# Mutating a nanobody against a Frankiaceae Aur1/Ipt1 domain protein

The target was the inositolphosphotransferase Aur1/Ipt1 domain-containing protein from Frankiaceae.

Target sequence, possibly a single domain: MTAPTAGPTRVGVHIAEDIDYYASPLGDPEIVAEERRHFADGTWTAYLLCTVVECPHCGHHYTTDALAGVVVETTSLVDAIVWADDPSLADADDYLHEQIRDLIDTEQANPTPPTEWVPLPVP

Starting nanobody, numbered sequentially along the chain: QVQLQESGGGLVQAGGSLRLSCAASGQTSRIGAMGWFRQAPGKEREFVALIYLSISTTYYADSVQGRFTISRDNAETTVYLQMNSLKPEDTAVYYCAAGVRIIRSKSEGEVYWGQGTQVTVSS

Folding the sequences together gives this model.
Amino acid sequence: MTAPTAGPTRVGVHIAEDIDYYASPLGDPEIVAEERRHFADGTWTAYLLCTVVECPHCGHHYTTDALAGVVVETTSLVDAIVWADDPSLADADDYLHEQIRDLIDTEQANPTPPTEWVPLPVP
Amino acid sequence: QVQLQESGGGLVQAGGSLRLSCAASGQTSRIGAMGWFRQAPGKEREFVALIYLSISTTYYADSVQGRFTISRDNAETTVYLQMNSLKPEDTAVYYCAAGVRIIRSKSEGEVYWGQGTQVTVSS
Repeated sequence: MTAPTAGPTRVGVHIAEDIDYYASPLGDPEIVAEERRHFADGTWTAYLLCTVVECPHCGHHYTTDALAGVVVETTSLVDAIVWADDPSLADADDYLHEQIRDLIDTEQANPTPPTEWVPLPVP
Repeated sequence: QVQLQESGGGLVQAGGSLRLSCAASGQTSRIGAMGWFRQAPGKEREFVALIYLSISTTYYADSVQGRFTISRDNAETTVYLQMNSLKPEDTAVYYCAAGVRIIRSKSEGEVYWGQGTQVTVSS
């Protein structure tokens, strides 16, 4: 991977559909039924948000953390990486972007050692 | 880890109102939903209300629909249960619950519970 300290590691978040998501962890049947209706009509989607780092030496992308079951109104951002310097983070104030900022801030405040980096999963 | 602290229970006359509060602390950024459950003596715990922190959608048990309102504090991870038009059958220990997402896509997360707060409605 890398032994030397190169330039700054670029941090972002990869947005994927959480295909394994079924229901809220609170599990009540009425809640599950409501969620399933919204998933069926496409108004809600459960997302998997993966914190991504870009190796400054090789340019490859790795994940360091993942937040599953992020249920929001369906967005067009799926399969994108939102980087820390992306203007959309400065402009957007919705819940999804708040989660993205939180994941980025967490990684930047306590960087994951390269020995724990995992290759970004292919969709 | 998430800790939940409930408050606001007590004794109230039928037709009266109470407001319960639940403050979450710890790793609260991973809480996706919070809700209220209740358990009367000799009965099983039952769902009362839920709010998604990601979406402003709320759900209620049929028995409380129109009388109870769940809401949240945007500045802190605190939820409230406003209970109006209280009836003796609302007498129970009320528990706050939080559904927490954990790392990696396989997890539906865990549920954390408060200690419970007694609500007693006298006729």

All structures and binding outcomes here were predicted by computation, and none came from an assay.

Mutant 1. My read on glutamate in place of Ala33, in the binder's CDR1, was a large gain in predicted affinity. Alanine had only grazed target Ser24 and Leu26, whereas glutamate packed against both and hydrogen-bonded to the serine. Its extra reach and polar tip probably made use of empty space. Binder Phe37 also met target Leu26, and binder Ile102 gained a backbone hydrogen bond with target Ala68. This mutant became the current lead.

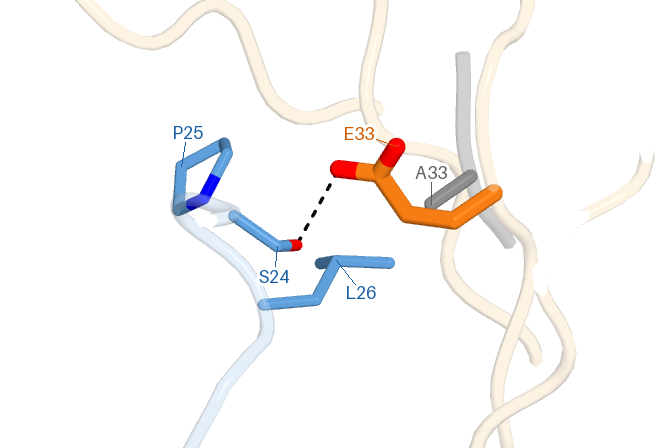
Glutamate (orange) in place of binder Ala33 (gray), with target Ser24, Pro25 and Leu26 (blue). Dashes in these pictures mark polar contacts in a single prediction; the text goes by what most predictions agree on, which may be fewer bonds.

Mutant 2. Introduced into the current lead, tyrosine in place of Gly32 (CDR1) and aspartate in place of Tyr52 (CDR2) produced a large loss in predicted binding. Binder Tyr52 had hydrogen-bonded to target Glu35 and packed against target Trp44, while the glycine had skimmed target Tyr95. The mutant could not be placed reliably, so repulsion between the aspartate and target Glu35 was only a possible explanation. Neither mutation was kept.

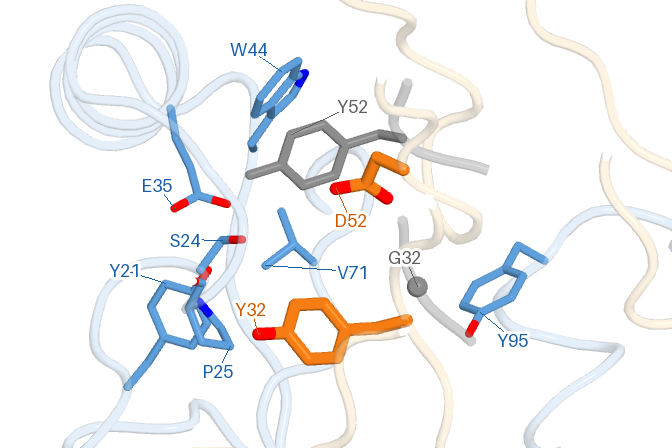
Tyrosine in place of binder Gly32 and aspartate in place of Tyr52, with target Pro25, Glu35, Trp44 and Tyr95.

Mutant 3. For the CDR3 mutant with threonine in place of Ile103 and glycine in place of Arg104, computed affinity improved. Isoleucine had made little contact, but threonine nestled against target Asp65 and Leu67. Arginine's packing against target Ala66 gave way to a hydrogen bond between backbones, suggesting that smaller residues let the loop lie closer to this target strand. Meanwhile, binder Arg30 switched its salt bridge from target Asp65 to Asp102. Both mutations were carried forward.

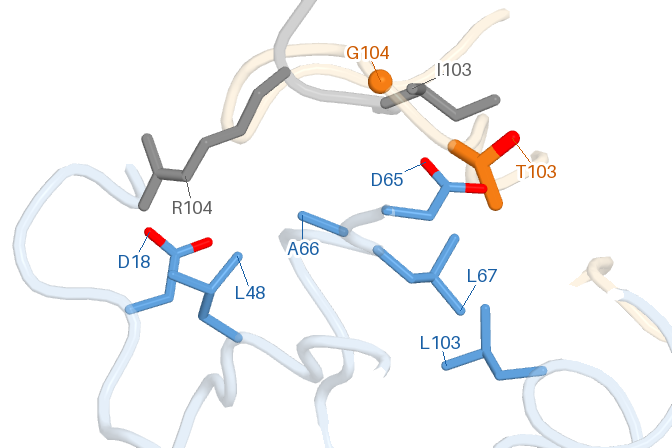
Threonine in place of binder Ile103 and glycine in place of Arg104, with target Asp65, Ala66 and Leu67.

Mutant 4. The binder with threonine in place of Ile102, in CDR3, kept about the same predicted affinity. Both side chains merely brushed target Ala66 and Leu67, and threonine added a faint touch on target Ala68. So little contact probably made polarity unimportant here. The current lead was unchanged.

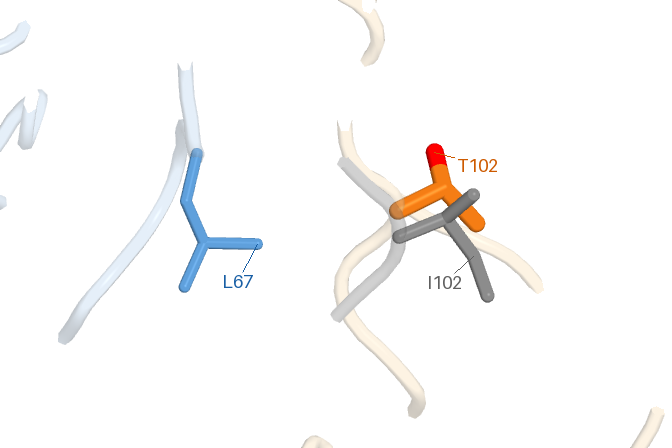
Threonine in place of binder Ile102, with target Leu67.

Mutant 5. With phenylalanine in place of Leu50 (CDR2) and isoleucine in place of Lys106 (CDR3), the modelled interaction was undermined. Phenylalanine retained leucine's contact with target Ile31 and also reached target Leu26, while binder position 106 stayed at the fringe of target Ala68. Binder Tyr59 lost contact with target Glu30, but the contacts offered no clear explanation. Both mutations were dropped.

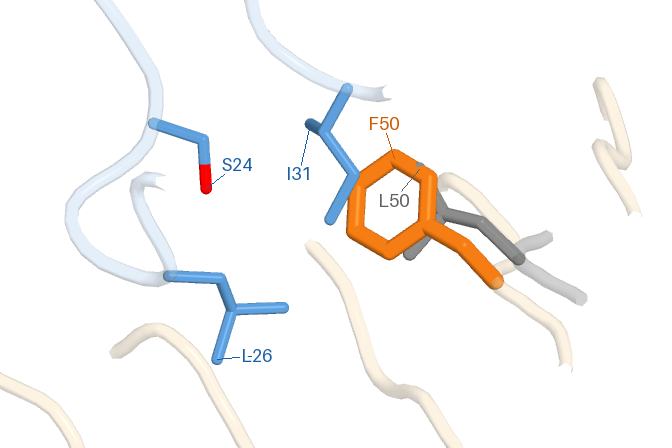
Phenylalanine in place of binder Leu50, with target Ser24, Leu26 and Ile31.

Mutant 6. My read on leucine in place of Tyr52 (CDR2) and aspartate in place of Ala97 (CDR3) was a large loss in predicted affinity. No trustworthy model of the complex emerged. Leucine could not have supplied tyrosine's hydrogen bond to target Glu35, and a charge may have been unwelcome where alanine had bordered target Leu26. The current lead stood.

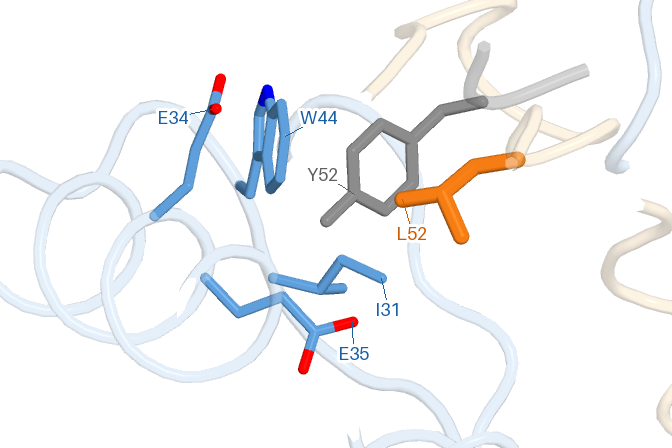
Leucine in place of binder Tyr52, with target Ile31, Glu34, Glu35 and Trp44.

Mutant 7. Introduced into the current lead, arginine in place of Tyr52 (CDR2) and threonine in place of Val111 (CDR3) produced a loss in computed binding. Arginine formed a salt bridge with target Glu35 and a hydrogen bond to target Tyr21, but gave up tyrosine's packing against target Trp44. Threonine kept valine's contact with target Leu26 and lost that with target Pro25. The new polar bonds apparently did not repay the lost packing, and neither mutation was kept.

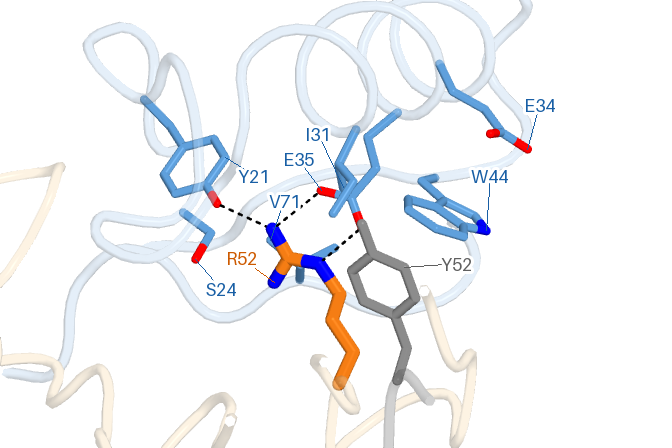
Arginine in place of binder Tyr52, with target Tyr21, Glu35, Trp44 and Val71.

Mutant 8. For the mutant with leucine in place of Ile31 (CDR1) and serine in place of Ala98 (CDR3), predicted affinity declined. Binder position 31 kept its backbone hydrogen bond to target Tyr95, and serine, like alanine, hardly met target Leu26. These contacts did not explain the decline, although elsewhere binder Thr103 lost its packing against target Asp65. The pair was discarded.

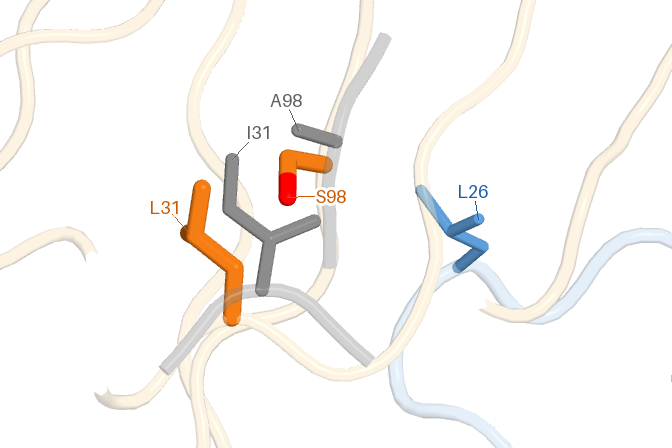
Leucine in place of binder Ile31 and serine in place of Ala98, with target Leu26.

Mutant 9. The binder with threonine in place of Ser54 (CDR2) and tyrosine in place of Ala98 (CDR3) lost a great deal of predicted affinity. Threonine preserved serine's hydrogen bond to the backbone of target Val71, and tyrosine engaged target Leu26 no more than alanine had. However, binder Arg30 lost its salt bridge with target Asp102, and binder Ile55 left target Glu73. The added bulk may have shifted the loops. The current lead was retained.

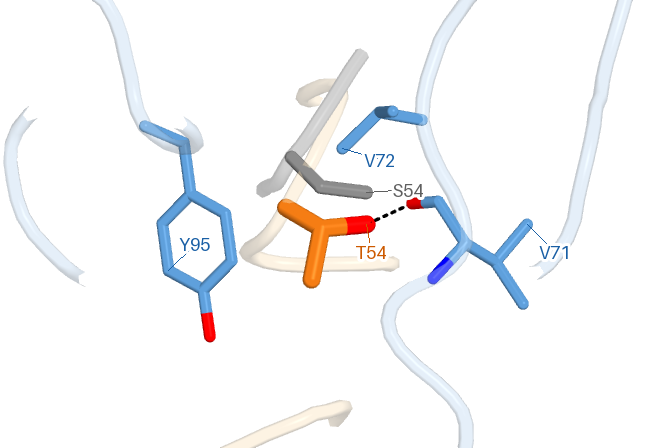
Threonine in place of binder Ser54, with target Val71, Val72 and Tyr95.

Mutant 10. With aspartate in place of Tyr59 (CDR2) and valine in place of Ile102 (CDR3), the modelled interaction was reinforced. Tyrosine had rested against target Glu30 and Glu34. Aspartate touched only the latter, bringing like charges together, and valine remained as peripheral as isoleucine. The contacts did not account for the gain, and neither mutation could be credited alone. Both entered the current lead.

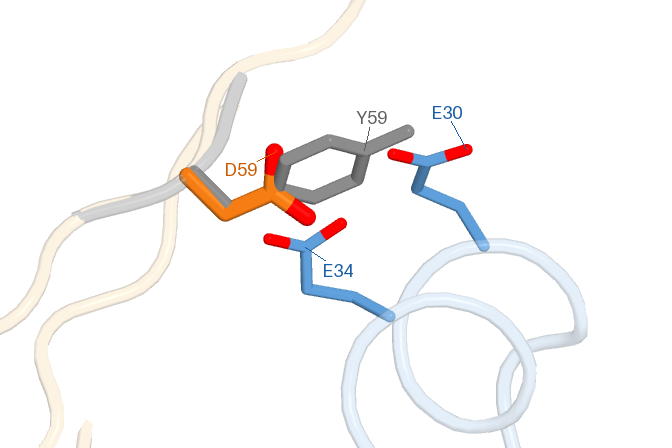
Aspartate in place of binder Tyr59, with target Glu30 and Glu34.

Mutant 11. My read on tyrosine in place of Gly109, in CDR3, was a loss in predicted affinity. Glycine had scarcely reached target Pro25, whereas tyrosine packed against target Tyr21 and Pro25 and hydrogen-bonded to the backbone of target Gly69. Glycine allows backbone shapes that other residues resist, and losing that freedom may have outweighed the new contacts. Binder Asp62 also came near the like charge of target Glu30. The glycine stayed.

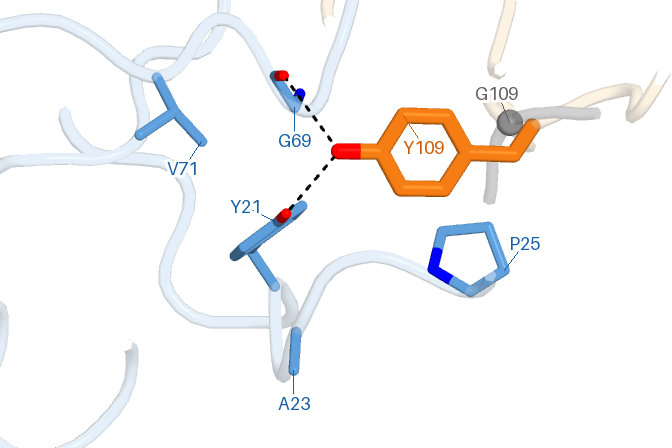
Tyrosine in place of binder Gly109, with target Tyr21, Pro25 and Gly69.

Mutant 12. Introduced into the current lead's CDR3, tyrosines in place of Ser105 and Gly109 produced a loss in expected binding. Serine had made no lasting contact, but binder Tyr105 lay against target Cys50, Thr63, Asp65 and Ala66 and hydrogen-bonded to the threonine. Binder Tyr109 again met target Tyr21 and Pro25. The added surface apparently could not offset the cost of replacing the glycine, and both mutations were dropped.

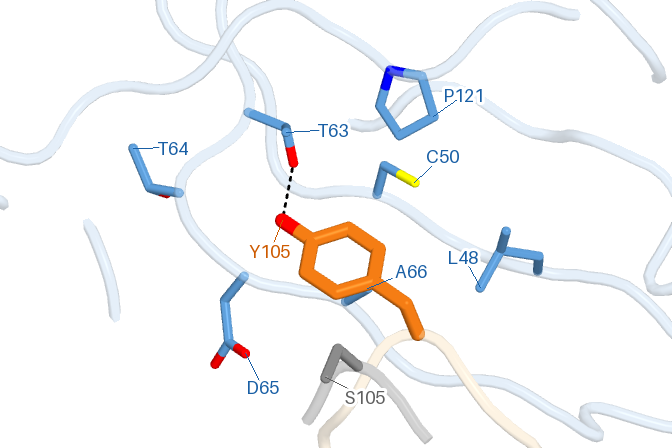
Tyrosine in place of binder Ser105, with target Cys50, Thr63, Asp65 and Ala66.

Mutant 13. For the mutant with tryptophan in place of Leu53 (CDR2) and glutamate in place of Gly99 (CDR3), computed affinity declined. Glancing contacts became firmer, with tryptophan against target Tyr95 and glutamate against target Pro25. Yet the binder's framework residues Phe37 and Phe47 parted from target Asp28 and Glu30, respectively, so the larger side chains may have changed how the nanobody sat. Neither was kept.

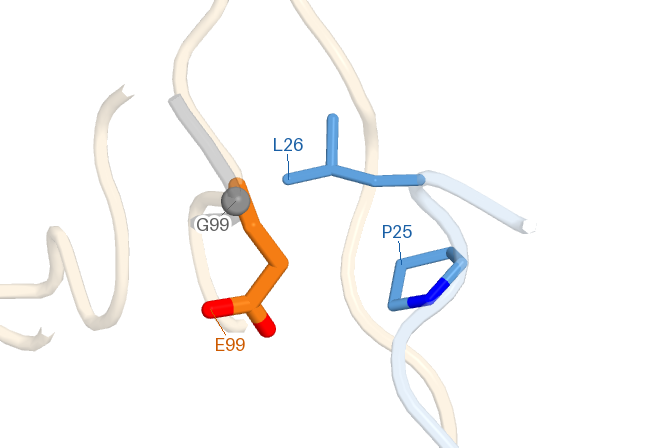
Glutamate in place of binder Gly99, with target Pro25 and Leu26.

Mutant 14. The binder with isoleucine in place of Glu33 (CDR1) and glycine in place of Ser54 (CDR2) lost predicted affinity heavily. Isoleucine packed against target Ser24 and Leu26 but lacked glutamate's hydrogen bond to the serine. Glycine gave up the bond to the backbone of target Val71 and most contact with target Tyr95. These losses probably outweighed any relief from removing a negative charge near target Glu35. The current lead stood.

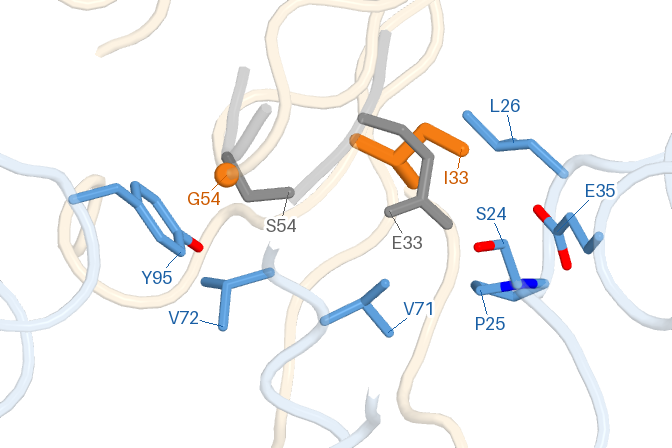
Isoleucine in place of binder Glu33 and glycine in place of Ser54, with target Ser24, Leu26, Val71 and Tyr95.

Mutant 15. With leucine in place of Tyr52 (CDR2) and serine in place of Ala98 (CDR3), the modelled interaction was severely undermined. Leucine lost tyrosine's hydrogen bond to target Glu35 and only skimmed target Trp44, while binder position 98 remained marginal to target Leu26. This pointed toward the missing tyrosine, although its effect was not isolated. Both mutations were discarded.

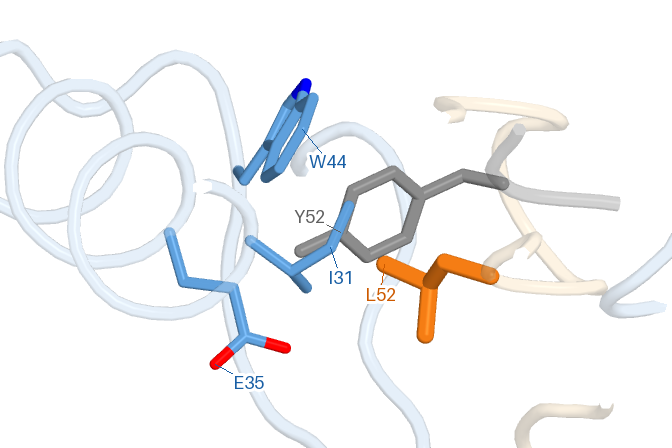
Leucine in place of binder Tyr52, with target Ile31, Glu35 and Trp44.

Mutant 16. My read on phenylalanine in place of Gly32 (CDR1) and tryptophan in place of Val102 (CDR3) was a loss in predicted affinity. Unlike glycine, phenylalanine reached target Pro25, but tryptophan gripped no better than valine. Hydrogen bonds vanished between binder Ile31 and target Tyr95 and between binder Tyr52 and target Glu35, suggesting that the added bulk displaced neighbouring residues. The current lead was unchanged.

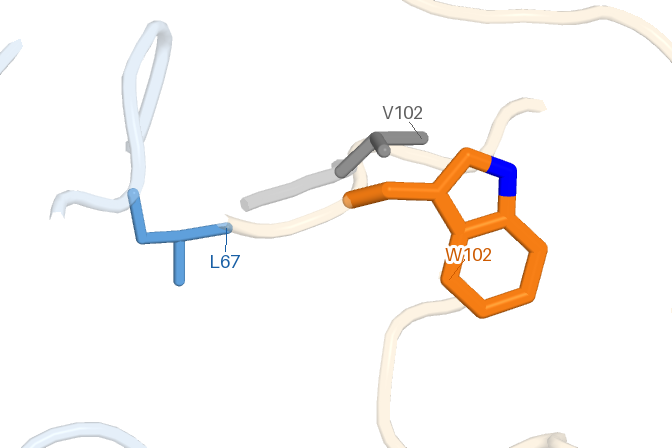
Tryptophan in place of binder Val102, with target Leu67.

Mutant 17. Introduced into the current lead, lysine in place of Tyr52 (CDR2) and phenylalanine in place of Ser107 (CDR3) produced a loss in computed binding. Lysine formed a salt bridge with target Glu35 and still lay against target Trp44, while phenylalanine lost serine's light touch on target Ala68. A flexible charged chain may have been a poor substitute for a rigid ring, though either mutation could have been responsible. Neither was kept.

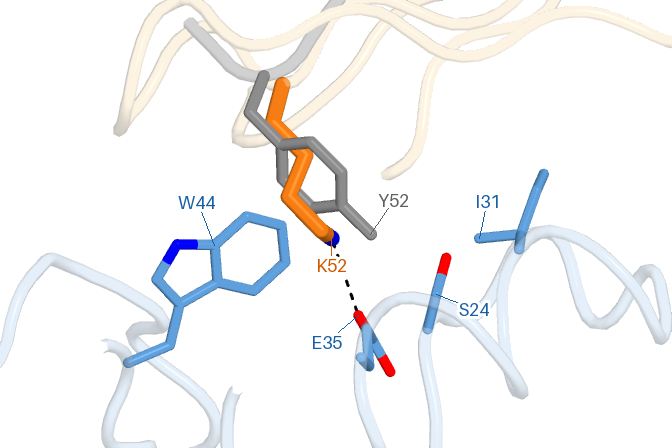
Lysine in place of binder Tyr52, with target Glu35 and Trp44.

The best design overall was mutant 10, which carried glutamate in place of Ala33, aspartate in place of Tyr59, valine in place of Ile102, threonine in place of Ile103 and glycine in place of Arg104. It was predicted to bind far better than the starting nanobody, with a confidently modelled interface.

Final sequence: QVQLQESGGGLVQAGGSLRLSCAASGQTSRIGEMGWFRQAPGKEREFVALIYLSISTTDYADSVQGRFTISRDNAETTVYLQMNSLKPEDTAVYYCAAGVRVTGSKSEGEVYWGQGTQVTVSS

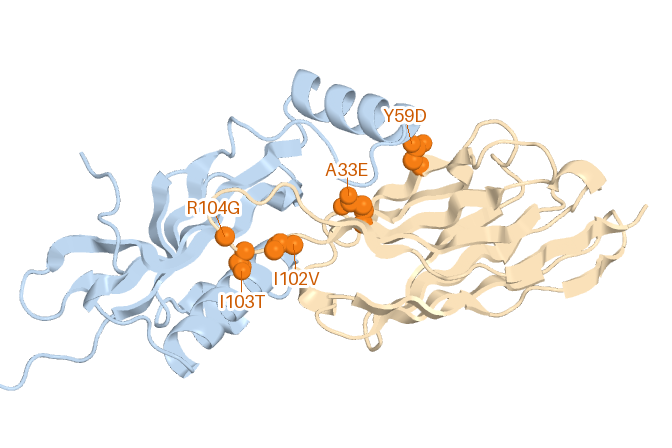
The final complex, with the target pale blue, the binder pale orange and the side chains that differ from the start as orange spheres.

Against this target, the predictions favored a binder with glutamate at position 33, able to hydrogen-bond to target Ser24 and pack against target Leu26. In CDR2, they favored tyrosine at 52 for target Glu35 and Trp44, a small hydroxyl side chain at 54 for the backbone of target Val71, and aspartate at 59 when paired with valine at 102. In CDR3, compact Thr103 and Gly104 together suited the target strand from Asp65 to Leu67. Binder Arg30, Phe47, Ile55 and Arg101 also carried the modelled interface, but were never varied.

The predictions disfavored mutants that replaced binder Tyr52 or Ala98, or put large side chains at binder glycines 32, 99 or 109, although only the last was tested alone. They did not reward the mutants that offered a positive charge to target Glu35. Overall, they favored well-placed hydrogen bonds and compact loop residues over extra aromatic bulk, even where that bulk added contacts.